Q: Which surface of the target does this nanobody cover? The target is an ATP-binding protein from the Terrabacteria group, possibly a single domain: MTTEASRMTRGKGPRVVVVGPCASGKTTLVENLKSVGVDARVSGQEHSAIRNLWQRLEPDVLIALDLDLETLRERRYPTWSAGLYDVQHRRLEEAFEAADVTIDTSETPEEDVLEVALAVIAHYRASSE

The starting binder is: QVQLVESGGGLVQAGGSLRLSCAASGSDFDGNAVGWYRQAPGKERELVAAIASLGIILYADSVKGRFTISRDNAKNTVYLQMNSLKPEDTAVYYCNFKEVTREGKKYKVNSYWGKGTPVTVSS

Folding the sequences together gives this model.
Amino acid sequence: MTTEASRMTRGKGPRVVVVGPCASGKTTLVENLKSVGVDARVSGQEHSAIRNLWQRLEPDVLIALDLDLETLRERRYPTWSAGLYDVQHRRLEEAFEAADVTIDTSETPEEDVLEVALAVIAHYRASSE
Amino acid sequence: QVQLVESGGGLVQAGGSLRLSCAASGSDFDGNAVGWYRQAPGKERELVAAIASLGIILYADSVKGRFTISRDNAKNTVYLQMNSLKPEDTAVYYCNFKEVTREGKKYKVNSYWGKGTPVTVSS
Repeated sequence: MTTEASRMTRGKGPRVVVVGPCASGKTTLVENLKSVGVDARVSGQEHSAIRNLWQRLEPDVLIALDLDLETLRERRYPTWSAGLYDVQHRRLEEAFEAADVTIDTSETPEEDVLEVALAVIAHYRASSE
Repeated sequence: QVQLVESGGGLVQAGGSLRLSCAASGSDFDGNAVGWYRQAPGKERELVAAIASLGIILYADSVKGRFTISRDNAKNTVYLQMNSLKPEDTAVYYCNFKEVTREGKKYKVNSYWGKGTPVTVSS
């Protein structure tokens, strides 16, 4: 049950893991990536006191989605406190430091978020060959 | 300076076909996302078809099976073959080019739009 054995059972191409606070769009991006054949996973890192939980998914590419508190409140949680927002960001610190890219979803339309993700994956594949 | 020039629009009967072209100058399409959006009067601009990074082709559900996007990198041109046209396809069609650049962990998307080419499908 090693990380190498887990990777050998996946399809071709990199394992993509997406992290970010609540309402950042992780699920939507992963669904879109899956729909075009990418091996993508959501990490629940924003809910974990274990700062490196995301590593258990064995990412080849780590994508961080971020948003400001105002956008979080507009999208899903109108009464989300600044304290809860800060807690999630502390939980995400190691993932954000390790991320290959951070995408600000407050400023980036959904279709552009997908294109950035695909471009990052394309760059990974070119560097690996 | 990136410039996009669309052509091929016009008036066509329902059931007919049109082929749109978009030629780019000032940047290379190869390796970048290119596509077509459309906007009908009083509606928001919507994606029709795109060739995204990794060569992944995307279509709106409303055009799948009827429209085909393709590109010719030597001519720096993207095409939209539109078959079995319906009155609801009436819109101004816009070429879009997206250039993703990376600086460290940050990405920037530079998005360029053509002037649009009108398509009218009569019943």

A: It covers a helix near the target's C-terminus, including D112, E115 and L118, and the neighboring stretch around D100 to T102. Numbering runs sequentially along each chain, without an antibody scheme. All structures and outcomes here are computed, not measured, so real binding may differ.

Q: Could the binder mutations S53->F, L54->H and V109->I cost it some grip?

A: Yes, the predicted grip loosens sharply. Originally S53 hydrogen-bonds to target E115, L54 rests on target I121, A122 and R125, and V109 meets target D112. The variant has no reliable pose, so crowding by phenylalanine is only a guess.

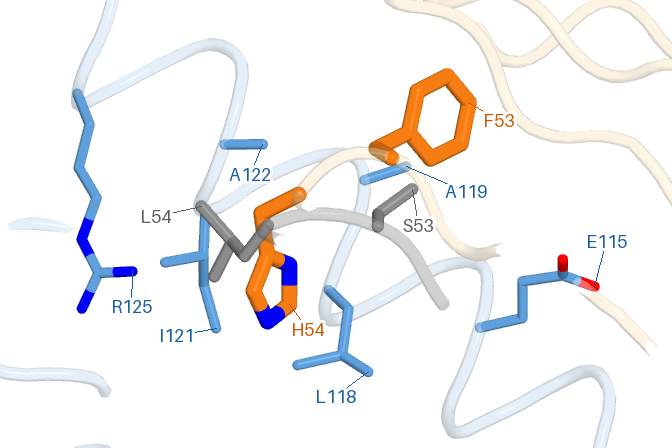
S53->F and L54->H near target E115, L118 and A122, with old side chains gray, new ones orange and target residues blue. Throughout, dashed lines are the polar contacts of just the one model drawn; the text counts only contacts that most of the models share.

Q: How would you describe the impact of R102->P and Y107->E on binding?

A: Negative, the predictions say. Proline loses the arginine's hydrogen bond to the backbone of target D100. Glutamate still reaches target V101 and V116 and adds V120, but a charge probably suits these greasy neighbors less than tyrosine does.

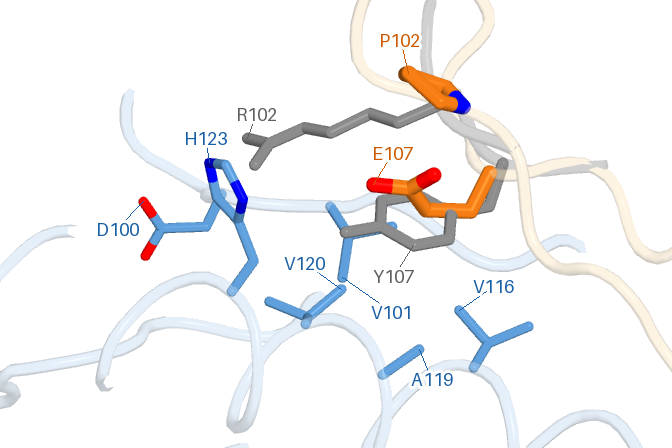
R102->P and Y107->E near target D100, V101 and V116.

Q: Could R102->G with G104->D give a tighter hold?

A: No, a looser hold is predicted. The bond from position 102 to target D100 disappears again, and the new aspartate finds no lasting partner. Acidic D100 may also repel it.

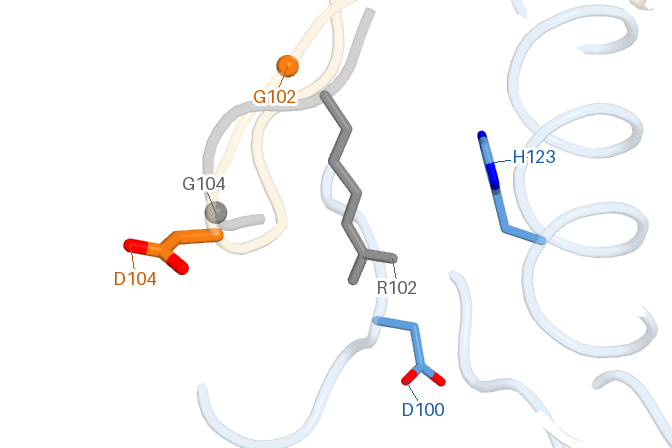
R102->G and G104->D near target D100 and H123.

Q: Does the S53->T, K105->V variant bind less or more avidly than the incumbent?

A: About equally avidly in the model, so the starting design stays. Threonine preserves serine's bonds to target E115. Valine gives up lysine's bonds to the target backbone at F96 and E97, but leans on D100 and V101 and keeps the backbone pairing with T102, which may compensate.

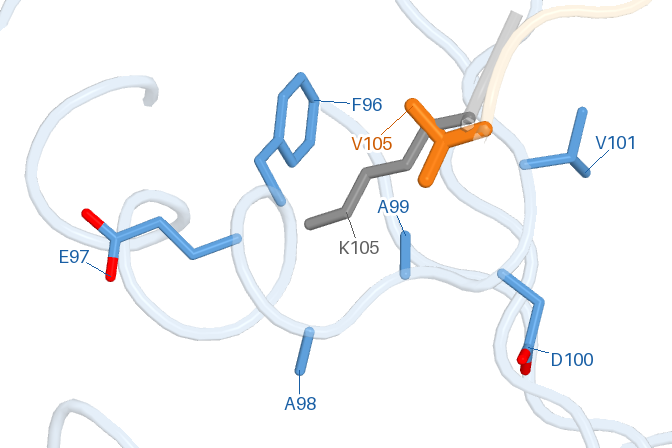
K105->V beside target F96 to V101.

Q: Could A52->L and S111->D weaken the grip?

A: No, the predicted grip tightens, and this becomes the incumbent. Alanine only grazes the target helix, whereas leucine lies against L114, E115 and L118. Binder D111, where serine had no steady partner, sits near the like charge of target D112. Leucine's packing is therefore the likelier benefit, though neither mutation appears alone.

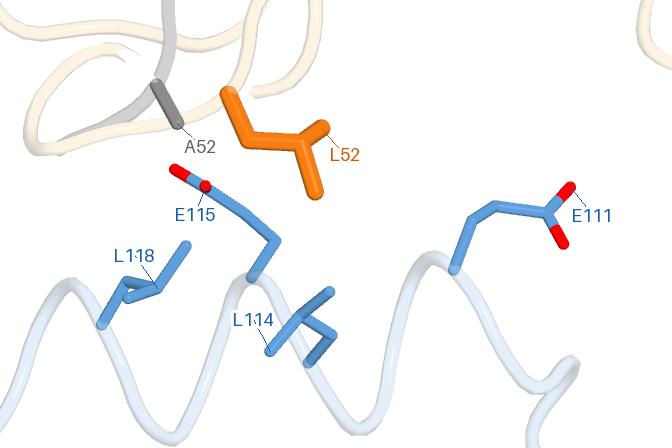
A52->L against target L114, E115 and L118.

Q: What impact do L52->Y, L54->R and V109->P have?

A: Strongly negative, by prediction. All three replace aliphatic side chains touching the target, at L118, A122 and D112 respectively. No dependable pose emerges, so contacts cannot tell us which mutation hurts.

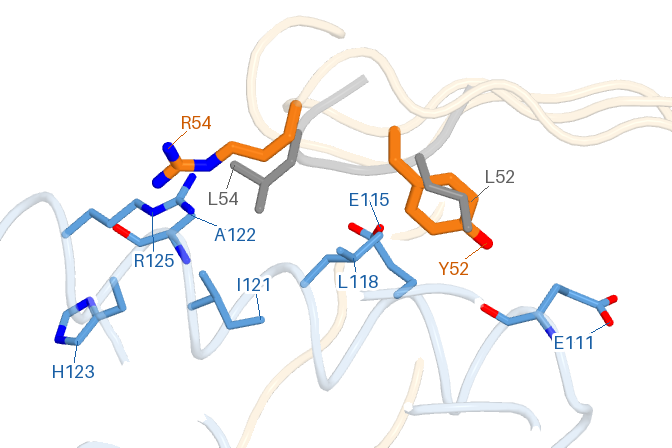
L52->Y and L54->R, laid onto the earlier pose, near target E115, L118 and A122.

Q: Could I57->L, L58->K and V100->I tighten the hold?

A: No, the modelled hold is looser. Position 57 stays off the target, while lysine loses L58's contact with target E111 and L114. Isoleucine keeps target E115 but loses V116 and A119. Binder L52 also slips from L114 and E115, suggesting poorer seating along the helix.

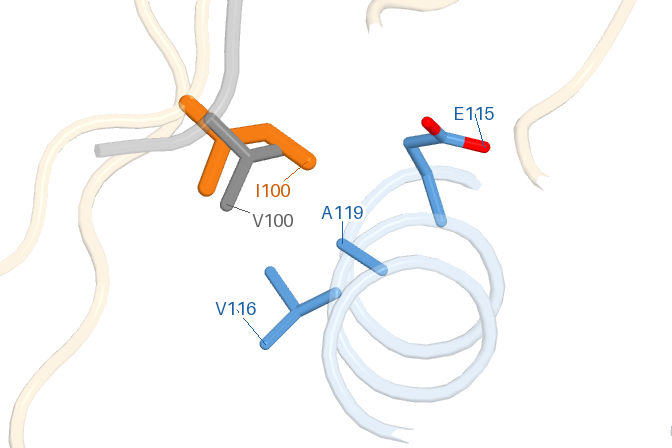
V100->I beside target E115, V116 and A119.

Q: Is the L52->Y, Y107->I, D111->S variant less or more avid than the incumbent?

A: Far less avid, as computed, and the pose shifts. Tyrosine 52 loses target E115, and isoleucine 107 loses target V120. Serine removes the like-charge pairing with target D112, but any relief seems outweighed by the poorer packing.

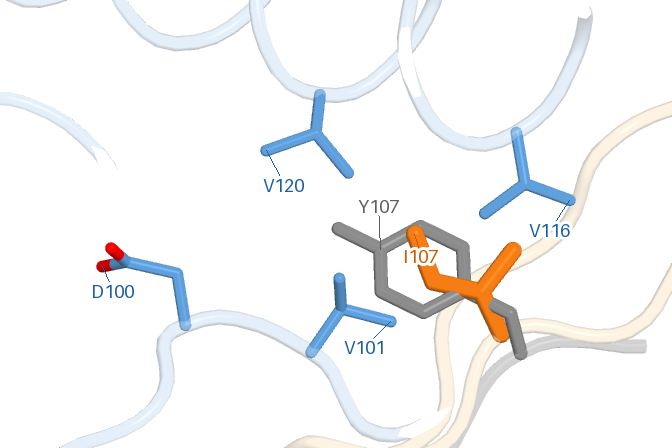
Y107->I near target V101, V116 and V120.

Q: Could A33->F and S53->Y cost some grip?

A: Yes, a great deal in the model. Both rings press on target E115, and position 53 keeps its backbone bond there but loses serine's side-chain bond. Binder L52 leaves target L114, and binder I56 leaves target L118. Despite new CDR3 contacts, the rings seem too bulky for these spots.

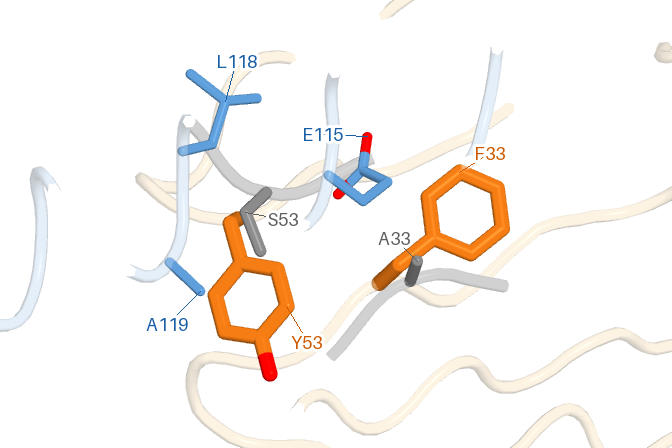
A33->F and S53->Y near target E115, L118 and A119.

Q: How would you describe the impact of S53->V and R102->Y?

A: Positive, according to the predictions, making this the incumbent. Valine drops the side-chain bond to target E115, keeps the backbone one and adds contact with A119. Tyrosine retains the bond to target D100's backbone while spreading over V101, V120 and H123, a largely nonpolar patch that plausibly suits a ring. Binder Y107 also gains contact with target I103 and a bond to D104's backbone. The two mutations share the credit.

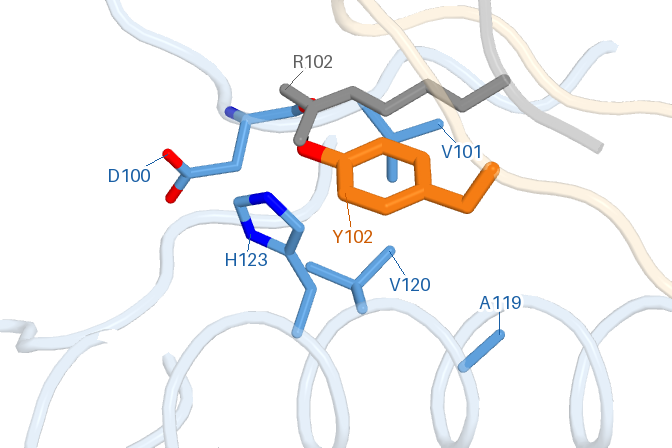
R102->Y among target D100, V101, V120 and H123.

Q: Could L52->N, L58->M and Y102->N give a tighter hold?

A: No, a much looser one is expected. Asparagine 52 keeps target L118 but loses E115, and position 58 goes from slight contact to nothing steady. Asparagine 102 loses all of tyrosine's contacts, probably being too short and polar for that patch.

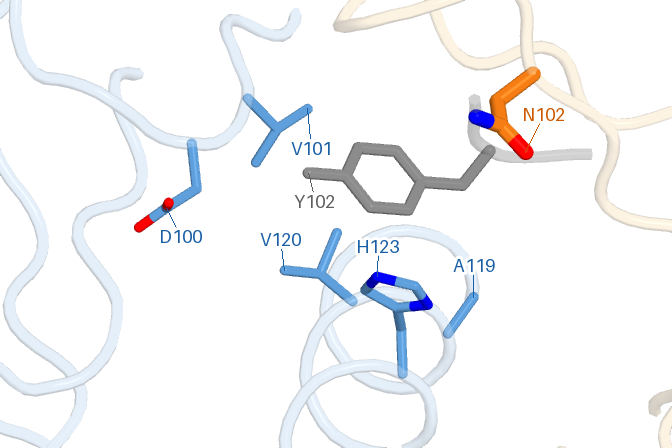
Y102->N near target D100, V120 and H123.

Q: Does the D28->S, F29->I, T101->Y variant bind less or more avidly?

A: More avidly, by prediction, so it becomes the incumbent. None of these positions steadily touches the target before or after. Binder K105 gains a bond to the backbone of target E97, but the contacts leave the gain largely unexplained.

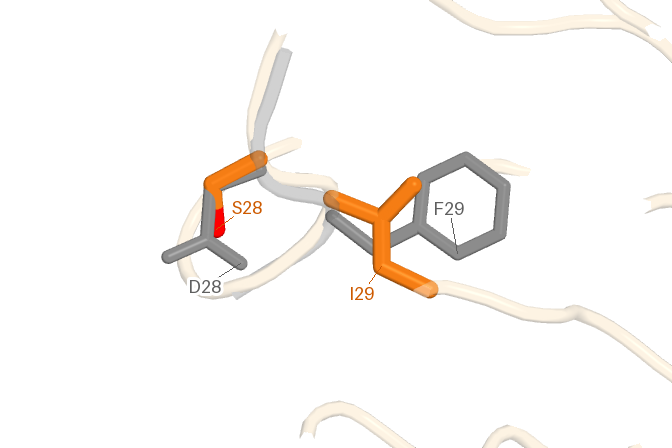
D28->S and F29->I, with no target residue close enough to draw.

Q: Could L52->I, L54->Y and I56->L loosen the grip?

A: Yes, the computed grip loosens greatly, and the binder adopts a different pose. Positions 52 and 56 keep their partners. Leucine 54 nestles against target L118, I121 and A122, whereas tyrosine only brushes M8, A122, R125 and A126, suggesting that the ring fits poorly.

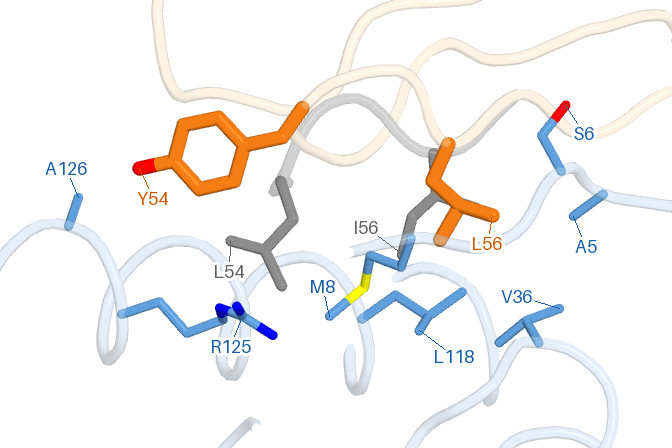
L54->Y and I56->L near target V36, L118 and R125, with the old binder laid onto the new pose.

Q: What is the impact of A33->S and V100->I?

A: Negligible in the model, and the incumbent stays. Serine turns alanine's contact with target E115 into a hydrogen bond, and isoleucine touches target E115 and V116 as valine does. Binder V53 loses target A119, perhaps offsetting the new bond.

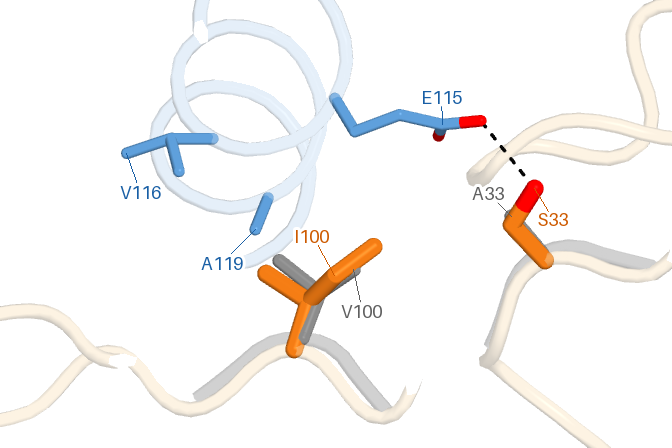
A33->S and V100->I near target E115, V116 and A119.

Q: Could L52->R, V100->I and Y102->R tighten the hold?

A: No, the predicted hold is far looser. Arginine 52 keeps leucine's partners, but isoleucine loses target V116, and arginine 102 merely skims target D100 and H123. Binder Y107 loses target I103 and D104. A new salt bridge from binder K98 to target E111 apparently cannot make up for this.

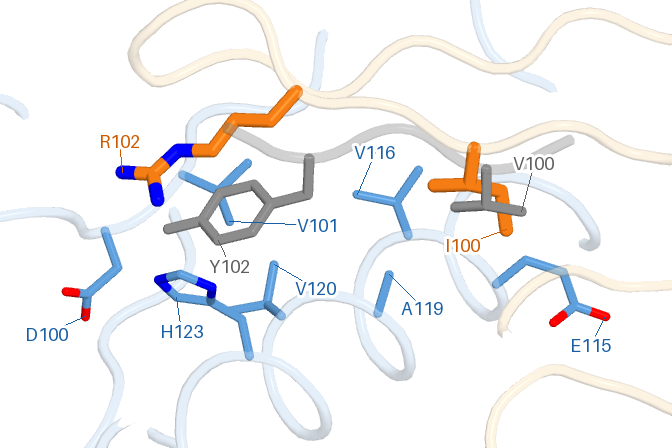
V100->I and Y102->R near target D100, V116, V120 and H123.

Q: Is the V53->T, Y102->R variant less or more avid than the incumbent?

A: Much less avid, the model says, with a shifted pose. Threonine restores a side-chain bond to target E115 but loses A119, while arginine holds none of tyrosine's contacts. Threonine seems tolerable in the earlier S53->T variant, so the missing ring is the likelier cause.

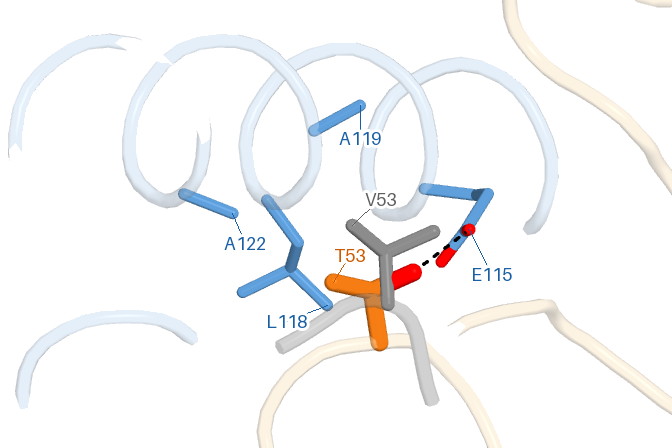
V53->T beside target E115, L118 and A119.

Q: Which design comes out best overall?

A: The one carrying D28->S, F29->I, A52->L, S53->V, T101->Y, R102->Y and S111->D. It is predicted to bind far better than the start, with a confidently modelled interface: QVQLVESGGGLVQAGGSLRLSCAASGSSIDGNAVGWYRQAPGKERELVAAILVLGIILYADSVKGRFTISRDNAKNTVYLQMNSLKPEDTAVYYCNFKEVYYEGKKYKVNDYWGKGTPVTVSS

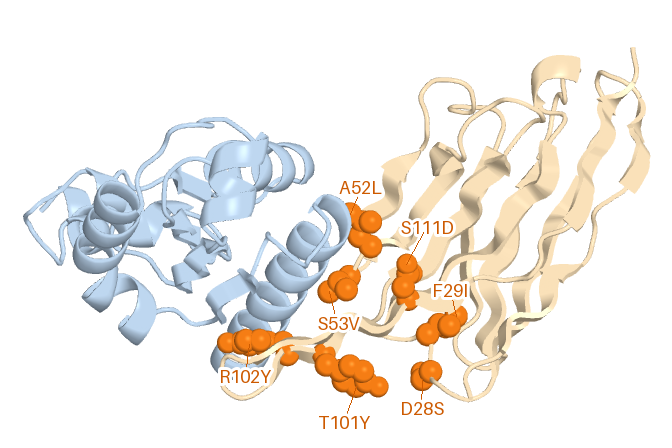
The final complex, with the target pale blue, the binder pale orange and side chains that differ from the start as orange spheres.

Q: What does this target want from a binder?

A: The predictions favor aliphatic side chains in CDR2 around target L118: leucines at 52 and 54, isoleucine at 56, and a compact residue such as valine at 53, whose backbone bonds to target E115. Binder position 33 suits alanine or serine.

In CDR3 they favor tyrosines at 102 and 107, which cover the target's nonpolar surface at V101, I103, V116 and V120 while bonding to its backbone. Binder K98 pairs with target D112, and valines at 100 and 109 rest on the helix. Position 105 appears more forgiving.

They disfavor aromatic rings at 33 and 52 to 54, polar or charged replacements for the two leucines, and losing either tyrosine. Since every mutation comes with others, these single-position preferences remain inferences.